The target is a VOC domain-containing protein.

Target sequence: MPGIHHLELWVRDAGAAEPAWSWLLGRLGFVLDQVWPEGRSWSCGGAYLTLTESPNLSGDTHDRRRPGLNHVAFHGGTPDDVDVLMVEATEHGWTPLYADRYPRAGGPAHYAGWLEDVDGFKVEVVASGGAR

Starting minibinder: NKSDEGLKKAIEFLERVIKLTKKPEKLKDKKFQSTVDFFFRVAKRLFKRRIKKFKDKDSPAYKKASKKFKRLKKAYEKYNKKFKKEEKKN

This is the structural model for those sequences.
């Protein structure tokens, strides 16, 4: 089966990051299936996302304006599902981005929300079957 | 069933956030004002989509939801007006 096998994100403190990521990924259908002192992993289908405290980490936060990862986008369900997720996210360690252009910050045919965590990672939640 | 839960959650969050607008420090907190504005816009969109699905505009459920949303809209507008007035004072 082709596709992304996994994504690994480095963080300063996996335990501190886990509540926000567990909430988000759980809402998106991921299951927390591995936990160890330096990391956490969530799977969905044949792919997984890992947060790791790498000993090779050179900084405390992610700078998404450098060459590298700008954001990760997830399937978010219906426009109503995305709307509810975006409202709830503010209670779970996520800050909405581009709120003045929500839900069309990615263009007129694109229904999505954008969130940032305390480590500087940006995520996008994209609606399918979106109402215009 | 599912379509009502989104509106209910958005209204509940807006109610909690609007209640916090009564704290004096929130009149100078731009991040909080942006958050309230975001919640209101999302709640408005969810409400409009739910209103399209009501077949009977005279039903008690429609009238109750519409009245509650109108009340929250007035509270948001009052807060936003006070925020802009306070912002001009620096």
């Amino acid at each position: 089966m082709p596709g992304i096998h996994h994504l690994e994100l480095w963080v300063r403190d996996a335990g501190a990051a886990e509540p926000a990521w567990s909430w988000l990924l759980g809402r998106l259908g991921f299951v927390l299936d591995q936990v160890w002192p330096e990391g956490r992993s969530w799977s969905c289908g044949g792919a997984y996302l890992t947060l790791t405290e790498s000993p090779n980490l050179s900084g405390d936060t992610h700078d998404r304006r450098r060459p590298g990862l700008n954001h990760v986008a997830f399937h978010g369900g219906t426009p109503d599902d995305v709307d509810v997720l975006m409202v709830e996210a503010t209670e779970h360690g996520w800050t909405p981005l581009y709120a003045d252009r929500y839900p069309r910050a990615g263009g007129p045919a694109h229904y999505a929300g954008w969130l940032e965590d305390v480590d500087g990672f940006k995520v996008e939640v994209v609606a399918s079957g979106g109402a215009r | 069933n599912k379509s009502d839960e989104g509106l209910k959650k958005a209204i509940e969050f807006l109610e909690r956030v609007i209640k916090l607008t009564k704290k004096p420090e929130k009149l100078k907190d731009k991040k909080f004002q942006s958050t309230v504005d975001f919640f209101f816009r999302v709640a408005k969109r969810l409400f409009k989509r739910r209103i399209k699905k009501f077949k009977d505009k005279d039903s008690p459920a429609y009238k109750k939801a519409s009245k509650k949303f109108k009340r929250l809209k007035k509270a948001y507008e009052k807060y936003n007006k006070k925020f802009k007035k306070e912002e001009k004072k620096n």

All structures and binding effects described here are computed, and none has been measured.

## Variant 1

Should Phe13→Gln + Val42→Leu be adopted, the target is predicted to be held far more weakly. In the starting design, our first template, Phe13 lies against target Val87 and Glu91, and Val42 against target Asp83, Val87 and Tyr102. The variant cannot be placed reliably, so lost hydrophobic cover at 13 and crowding at 42 are only possibilities. We keep the template.

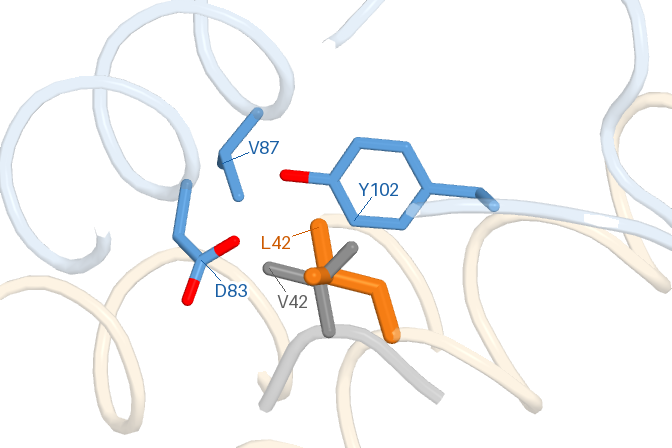
Val42→Leu beside target Asp83, Val87 and Tyr102, with the old side chain gray, the new one orange and target residues blue. Each close-up shows one of several predicted models, with close polar atoms joined by dashes; the text follows the consensus of the predictions, so the two can differ.

## Variant 2

On this prediction, Arg45→Gly + Leu46→Pro would make binding weaker. Template Arg45 rests on target Pro103 and Tyr111, and Leu46 on target Asp80 and Asp83. No dependable complex emerges, but glycine next to proline probably disrupts the binder's helix 3, besides removing two contacting side chains. Neither change is kept.

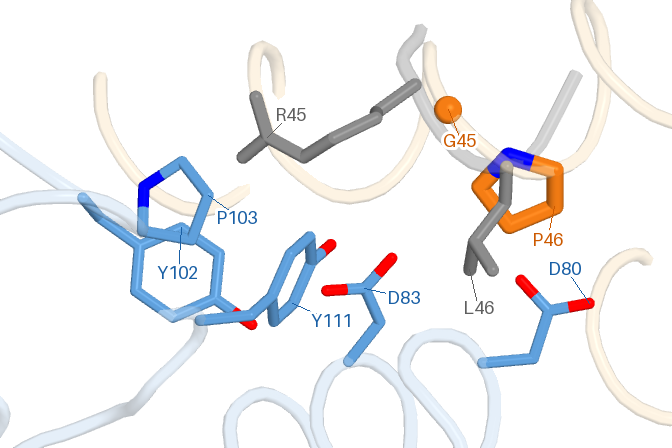
Arg45→Gly and Leu46→Pro with target Asp80, Asp83, Pro103 and Tyr111.

## Variant 3

For the Phe39→Arg + Arg41→Glu + Arg49→Tyr variant, predicted affinity declines sharply. In the template, Phe39 covers target Val87 and Thr90, Arg41 hydrogen-bonds to the backbone of target Ala99, and Arg49 pairs with target Asp80 and Asp83 while bonding to Tyr111. The variant's position is uncertain. It plausibly suffers from putting charge on a nonpolar patch and withdrawing it from an acidic one.

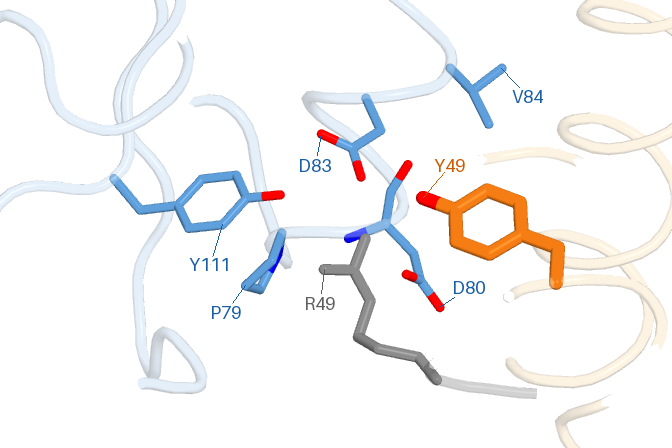
Arg49→Tyr, laid onto the template's pose, near target Asp80, Asp83 and Tyr111.

## Variant 4

We assess Phe13→Arg + Tyr76→Phe, and the verdict is a large predicted gain. Binder Arg13 keeps the ring's contacts with target Val87 and Glu91 and adds a hydrogen bond to Thr90, as suits a long aliphatic stem with a polar tip. Elsewhere, binder Lys2 pairs with target Asp81, Lys9 reaches target Val84, and Arg41 bonds to the backbone of target Tyr102.

Binder position 76 has no lasting contact either way, making Arg13 the likelier cause, though the two changes are not separated. This variant becomes the template.

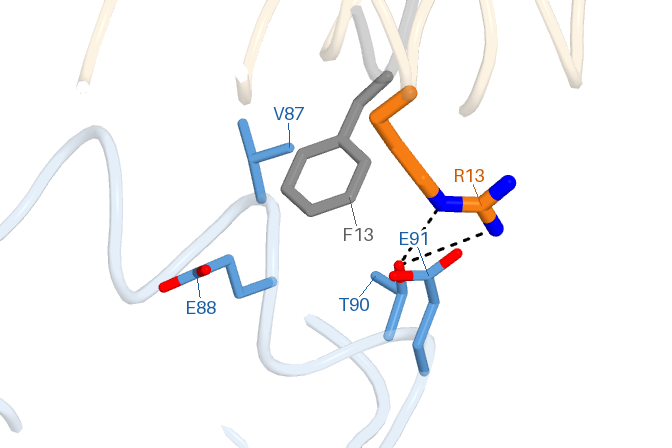
Phe13→Arg among target Val87, Glu88, Thr90 and Glu91.

## Variant 5

If we introduce Arg49→Leu + Lys52→Gln, we can expect much looser binding. Template Arg49 touches target Pro79, forms salt bridges with Asp80 and Asp83, and bonds to Tyr111, whereas binder Lys52 only grazes target Arg132. Leucine cannot supply those polar interactions, which may explain why the variant finds no settled position.

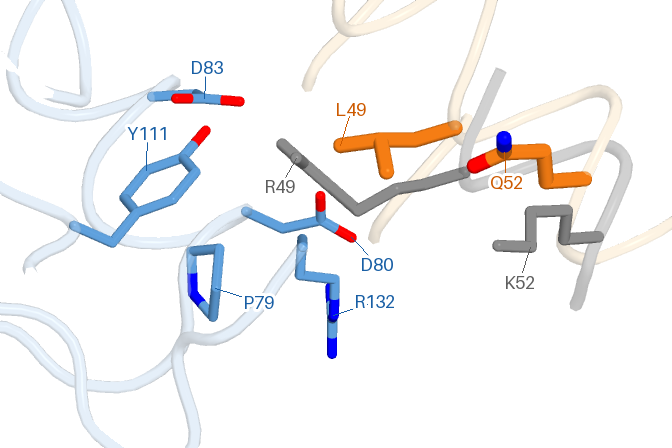
Arg49→Leu and Lys52→Gln with target Asp80, Asp83, Tyr111 and Arg132.

## Variant 6

Should we adopt Phe38→Trp + Arg41→Asn + Arg49→Leu, the modelled hold on the target becomes far weaker. Template Phe38 sits among target Met86, Pro96, Ala99 and Tyr102, and Arg41 bonds to the backbone of the last two. Tryptophan may be too large and asparagine too short, while Arg49's charge goes again. Without a trustworthy pose, these remain inferences.

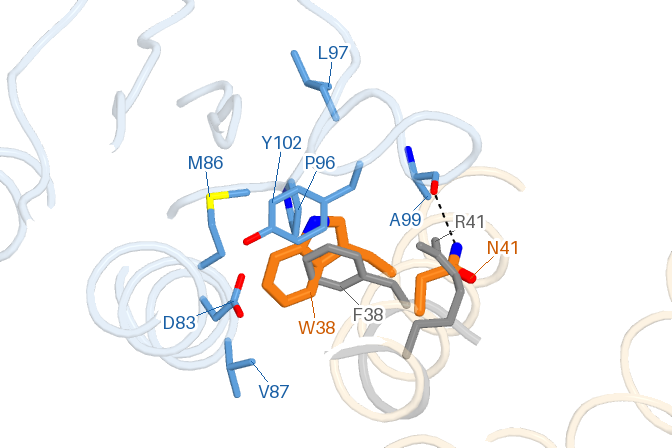
Phe38→Trp and Arg41→Asn beside target Met86, Pro96, Ala99 and Tyr102.

## Variant 7

On this prediction, Lys9→Phe + Phe39→Trp would make binding much weaker. Binder Lys9 touches target Val84 and forms a salt bridge with Glu88; phenylalanine lies against Val87 and Glu88 with no charge to offer. Binder Trp39 meets the same target residues as before, Val87 and Thr90, but Arg13 loses its bond to Thr90. Extra aromatic surface seems a poor exchange for these polar links.

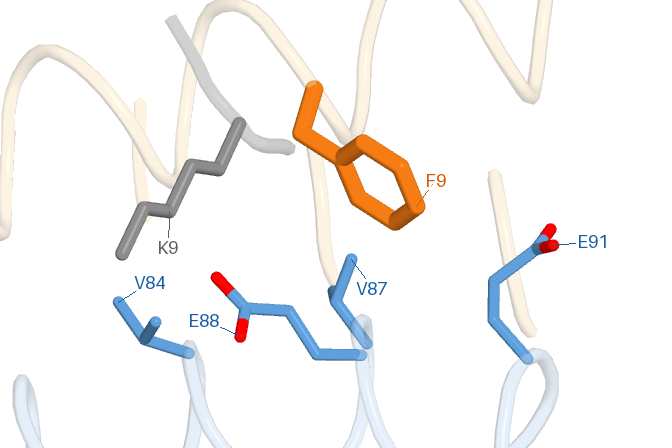
Lys9→Phe near target Val84, Val87 and Glu88.

## Variant 8

For Arg13→Met + Arg41→Lys + Leu46→Phe, computed affinity falls steeply. The binder shifts: Met13 lies on target Val84 and Val87 without arginine's bond to Thr90, Lys41 fails to keep the backbone bonds, and Phe46 trades target Asp83 for Val84. Binder Arg50 gains a salt bridge to target Asp80, but Lys2 lets go of target Asp81, and Arg49 of target Pro79 and Tyr111. Positive charge alone may be insufficient at 41.

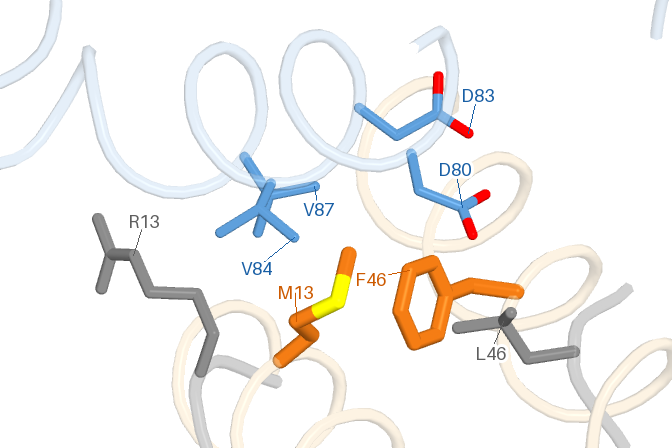
Arg13→Met and Leu46→Phe, with the old binder laid onto the new pose, near target Asp80, Val84 and Val87.

## Variant 9

We assess Phe38→Ile + Phe39→Leu + Leu46→Tyr, and the computed verdict is a large gain. Binder Ile38 keeps target Met86, Pro96 and Tyr102 and exchanges Ala99 for Val87. Leu39 keeps target Val87 but leaves Thr90, while Tyr46 gives up leucine's contacts with target Asp80 and Asp83.

The binder resettles, bringing Ser3 and Leu7 of helix 1 onto target Asp80, with Ser3 also hydrogen-bonding to target Asp81. The salt bridges from binder Lys2 and Lys9 disappear. Smaller aliphatic side chains may let both helices seat better, although no single change can take the credit. All three pass into the new template.

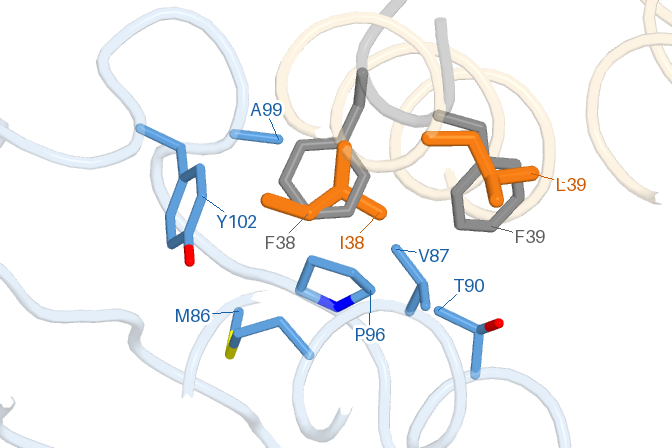
Phe38→Ile and Phe39→Leu with target Met86, Val87, Pro96 and Tyr102.

## Variant 10

If we introduce Ile38→Phe + Leu39→Val + Arg41→Asn, the prediction is far looser binding. Binder Phe38 regains target Ala99, and Val39 still meets target Val87. Asn41, however, merely brushes target Ala99, where arginine bonds to the backbone of both Ala99 and Asp100. The binder moves, and its Ser3 and Leu7 leave target Asp80. New salt bridges to target Glu88 and Glu91 apparently do not compensate.

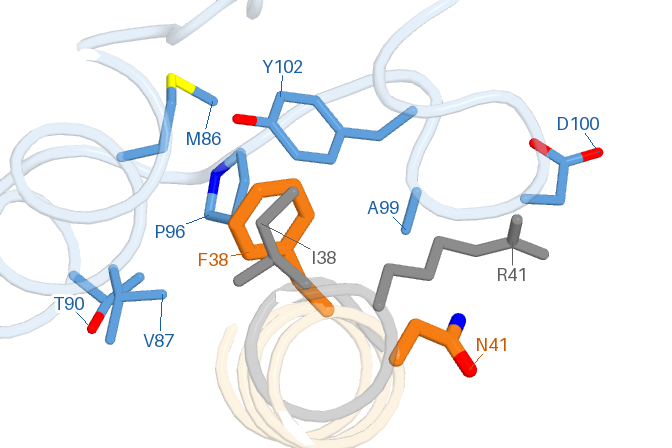
Ile38→Phe and Arg41→Asn among target Met86, Ala99, Asp100 and Tyr102.

## Variant 11

Should Lys2→Leu + Ile38→Phe be adopted, we expect a much weaker grip on the target. Binder position 2 goes from no stable contact to skimming target Asp80, and Phe38 again adds target Ala99. As the pose changes, binder Lys9 recovers target Val84 and Glu88, but Ser3 and Leu7 lose target Asp80. The recurrence suggests that a ring at 38 hinders the template's seating, though Leu2 could contribute.

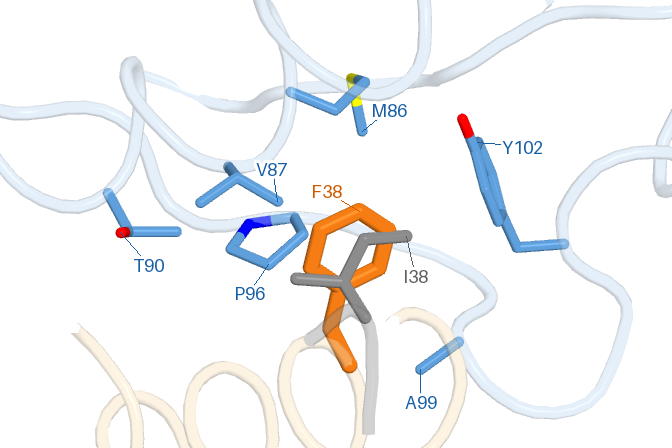
Ile38→Phe beside target Met86, Val87, Pro96, Ala99 and Tyr102.

## Variant 12

On this prediction, Arg41→Asp + Arg45→Tyr would weaken binding greatly. Template Arg41 holds the target backbone at Ala99 and Asp100, while Arg45 now pairs with target Asp80 and Asp83 and bonds to Tyr111. The variant has no well-defined pose. Aspartate cannot donate hydrogen bonds to backbone carbonyls and tyrosine cannot form salt bridges, so both seem ill suited to this acidic surface.

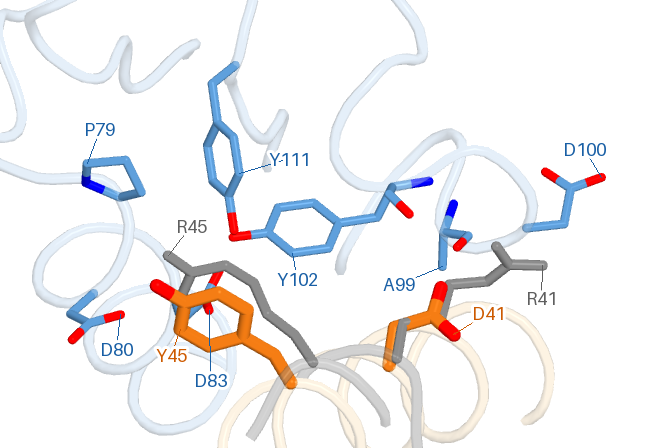
Arg41→Asp and Arg45→Tyr, laid onto the template's pose, near target Asp80, Asp83, Asp100 and Tyr111.

## Variant 13

For the Leu39→Gly + Val42→Ala variant, modelled affinity drops a long way. Both template side chains press against target Val87, and Val42 also meets target Asp83. No convincing arrangement is found. Trimming both probably hollows out the hydrophobic centre of the interface, and glycine may also loosen the helix.

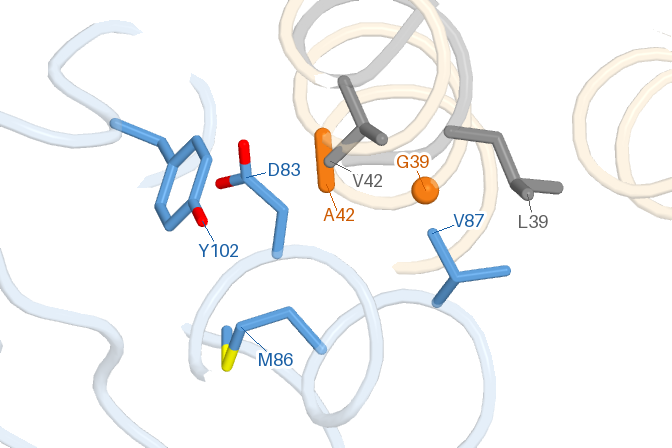
Leu39→Gly and Val42→Ala with target Asp83, Met86 and Val87.

## Variant 14

We assess Ala10→Leu + Leu39→Tyr, and the verdict is a large predicted loss. Binder Tyr39 keeps target Val87 and adds a hydrogen bond to Thr90, but Leu10 loses alanine's contact with Val87. Binder Ser3 and Leu7 also come off target Asp80. The added bulk may prop helix 1 away, costing more than the new bond returns.

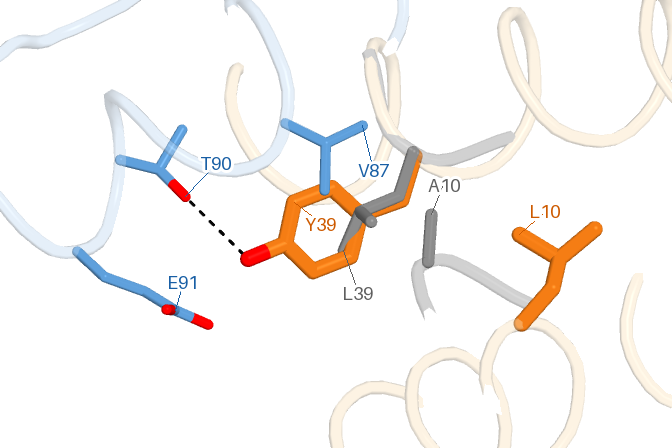
Ala10→Leu and Leu39→Tyr near target Val87, Thr90 and Glu91.

## Variant 15

If we introduce Lys31→Tyr + Val42→Pro, we see much looser binding in the prediction. Template Lys31 hardly reaches target Thr95, whereas Val42 sits squarely on target Asp83 and Val87. The variant's placement is unresolved. Proline is the stronger suspect, since it lacks the amide hydrogen needed in the middle of a helix.

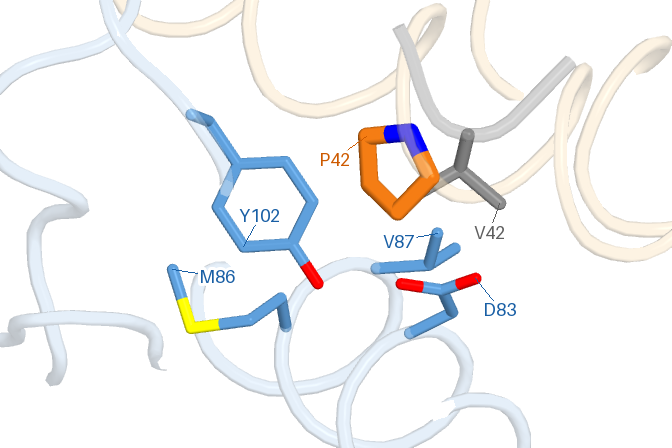
Val42→Pro beside target Asp83, Met86, Val87 and Tyr102.

## Variant 16

Should we adopt Arg13→Tyr + Leu39→Val + Arg41→Asn, the target is predicted to be held more weakly. Binder Tyr13 and Val39 both touch target Val87, but Arg13's hydrogen bonds and its salt bridge to target Glu91 are gone. Asn41 retains only the backbone bond to target Ala99, and binder Ser3 and Leu7 leave target Asp80. New contacts, including a bond from binder Ser34 to the backbone of target Pro96, may soften the loss.

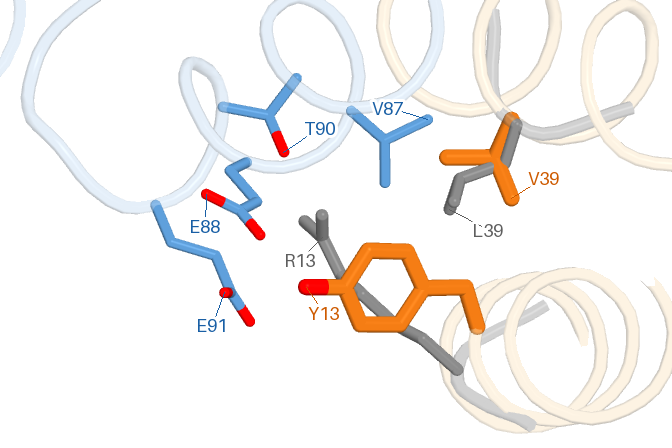
Arg13→Tyr and Leu39→Val with target Val87, Thr90 and Glu91.

## Variant 17

On this prediction, Ser3→His + Arg13→Tyr + Ser34→Asp would make binding far weaker. Binder His3 loses serine's hold on target Asp80 and Asp81, Tyr13 bonds to target Glu88 instead of Thr90, and Asp34 leaves target Pro96. The binder shifts, gaining salt bridges to target Glu91 and Glu116 while its Leu7 and Ala10 lose their packing. Small, neutral residues may fit better at 3 and 34.

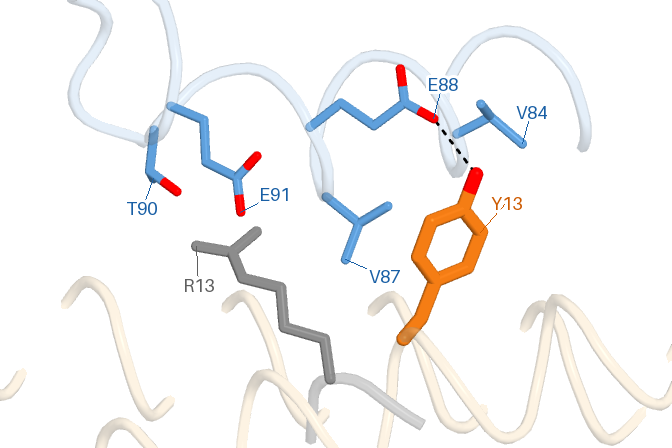
Arg13→Tyr among target Val87, Glu88, Thr90 and Glu91.

## Variant 18

For Val42→Ile + Arg45→Glu, predicted affinity declines heavily. Binder Ile42 keeps valine's contacts and adds target Tyr102. Glu45 abandons target Asp80, Asp83 and Tyr111, and binder Arg49 ends up near the like charge of target Arg132. Helix 1 also loses contacts through Ser3 and Leu7. Charge reversal beside the aspartates is the most plausible cause, though it is not isolated.

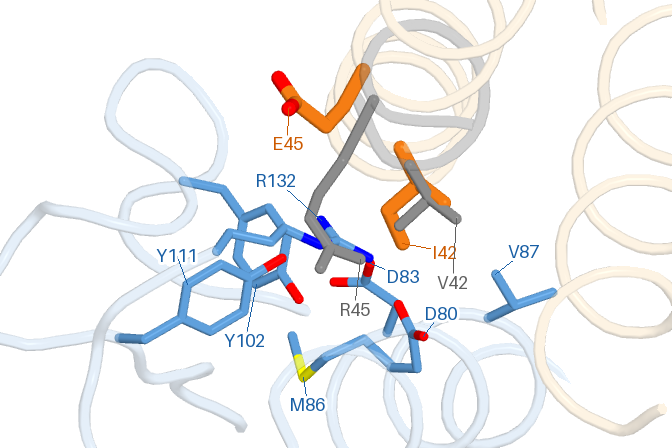
Val42→Ile and Arg45→Glu with target Asp80, Asp83, Tyr102, Tyr111 and Arg132.

## Variant 19

We assess Ala10→Ser + Arg41→Glu + Arg49→Gln, and the computed verdict is a large loss. Binder Ser10 slips off target Val87, Glu41 keeps target Tyr102 but no backbone bonds, and Gln49 reduces the salt bridge with target Asp80 to a hydrogen bond. Binder Ser3 and Leu7 lose that aspartate too. A less positive helix 3 probably complements the acidic target poorly, and the template stands.

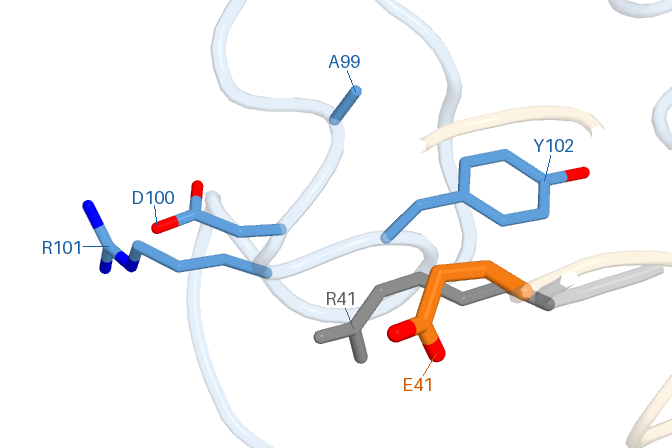
Arg41→Glu beside target Ala99, Asp100, Arg101 and Tyr102.

## What the predictions favor

The best design is variant 9, predicted to bind far better than the start. It carries Phe13→Arg + Phe38→Ile + Phe39→Leu + Leu46→Tyr + Tyr76→Phe.

Final sequence: NKSDEGLKKAIERLERVIKLTKKPEKLKDKKFQSTVDILFRVAKRYFKRRIKKFKDKDSPAYKKASKKFKRLKKAFEKYNKKFKKEEKKN

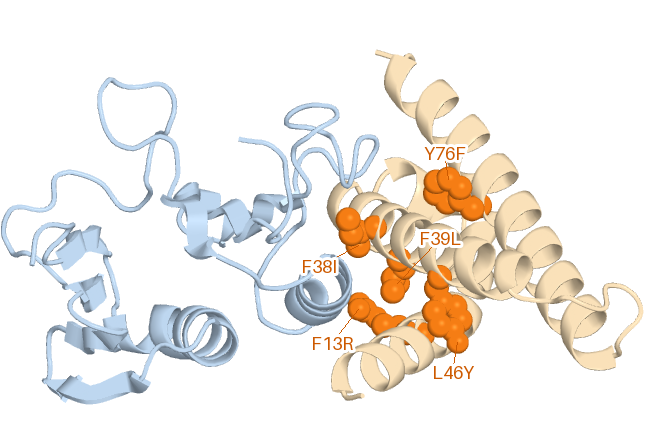
The final complex, with the target pale blue, the binder pale orange and side chains that differ from the start as orange spheres.

Every variant combines changes, so preferences at single positions are inferred. At the centre, the predictions favor modest aliphatic side chains around target Val87: binder Ala10, Ile38, Leu39 and Val42, with Ile38 also reaching target Met86, Pro96 and Tyr102.

Around that centre they favor arginines, which offer reach, charge and hydrogen-bond donors together. Arg13 engages target Thr90 and Glu91, Arg41 the target backbone at Ala99 and Asp100, Arg45 target Asp80, Asp83 and Tyr111, and Arg49 target Asp80. They also favor keeping the start of helix 1 seated, with small, polar Ser3 at target Asp80 and Asp81 and nonpolar Leu7 on target Asp80 and Val84. Every later variant that can be placed loses some of these contacts and fares worse. Binder Tyr46 and Phe76 have no persistent contact, and their value is unknown.

On these predictions, the things to avoid are aromatic bulk at 38 and 39, cutting back the central side chains, proline or glycine within helix 3, and replacing the interface arginines, especially with acids facing this already acidic surface.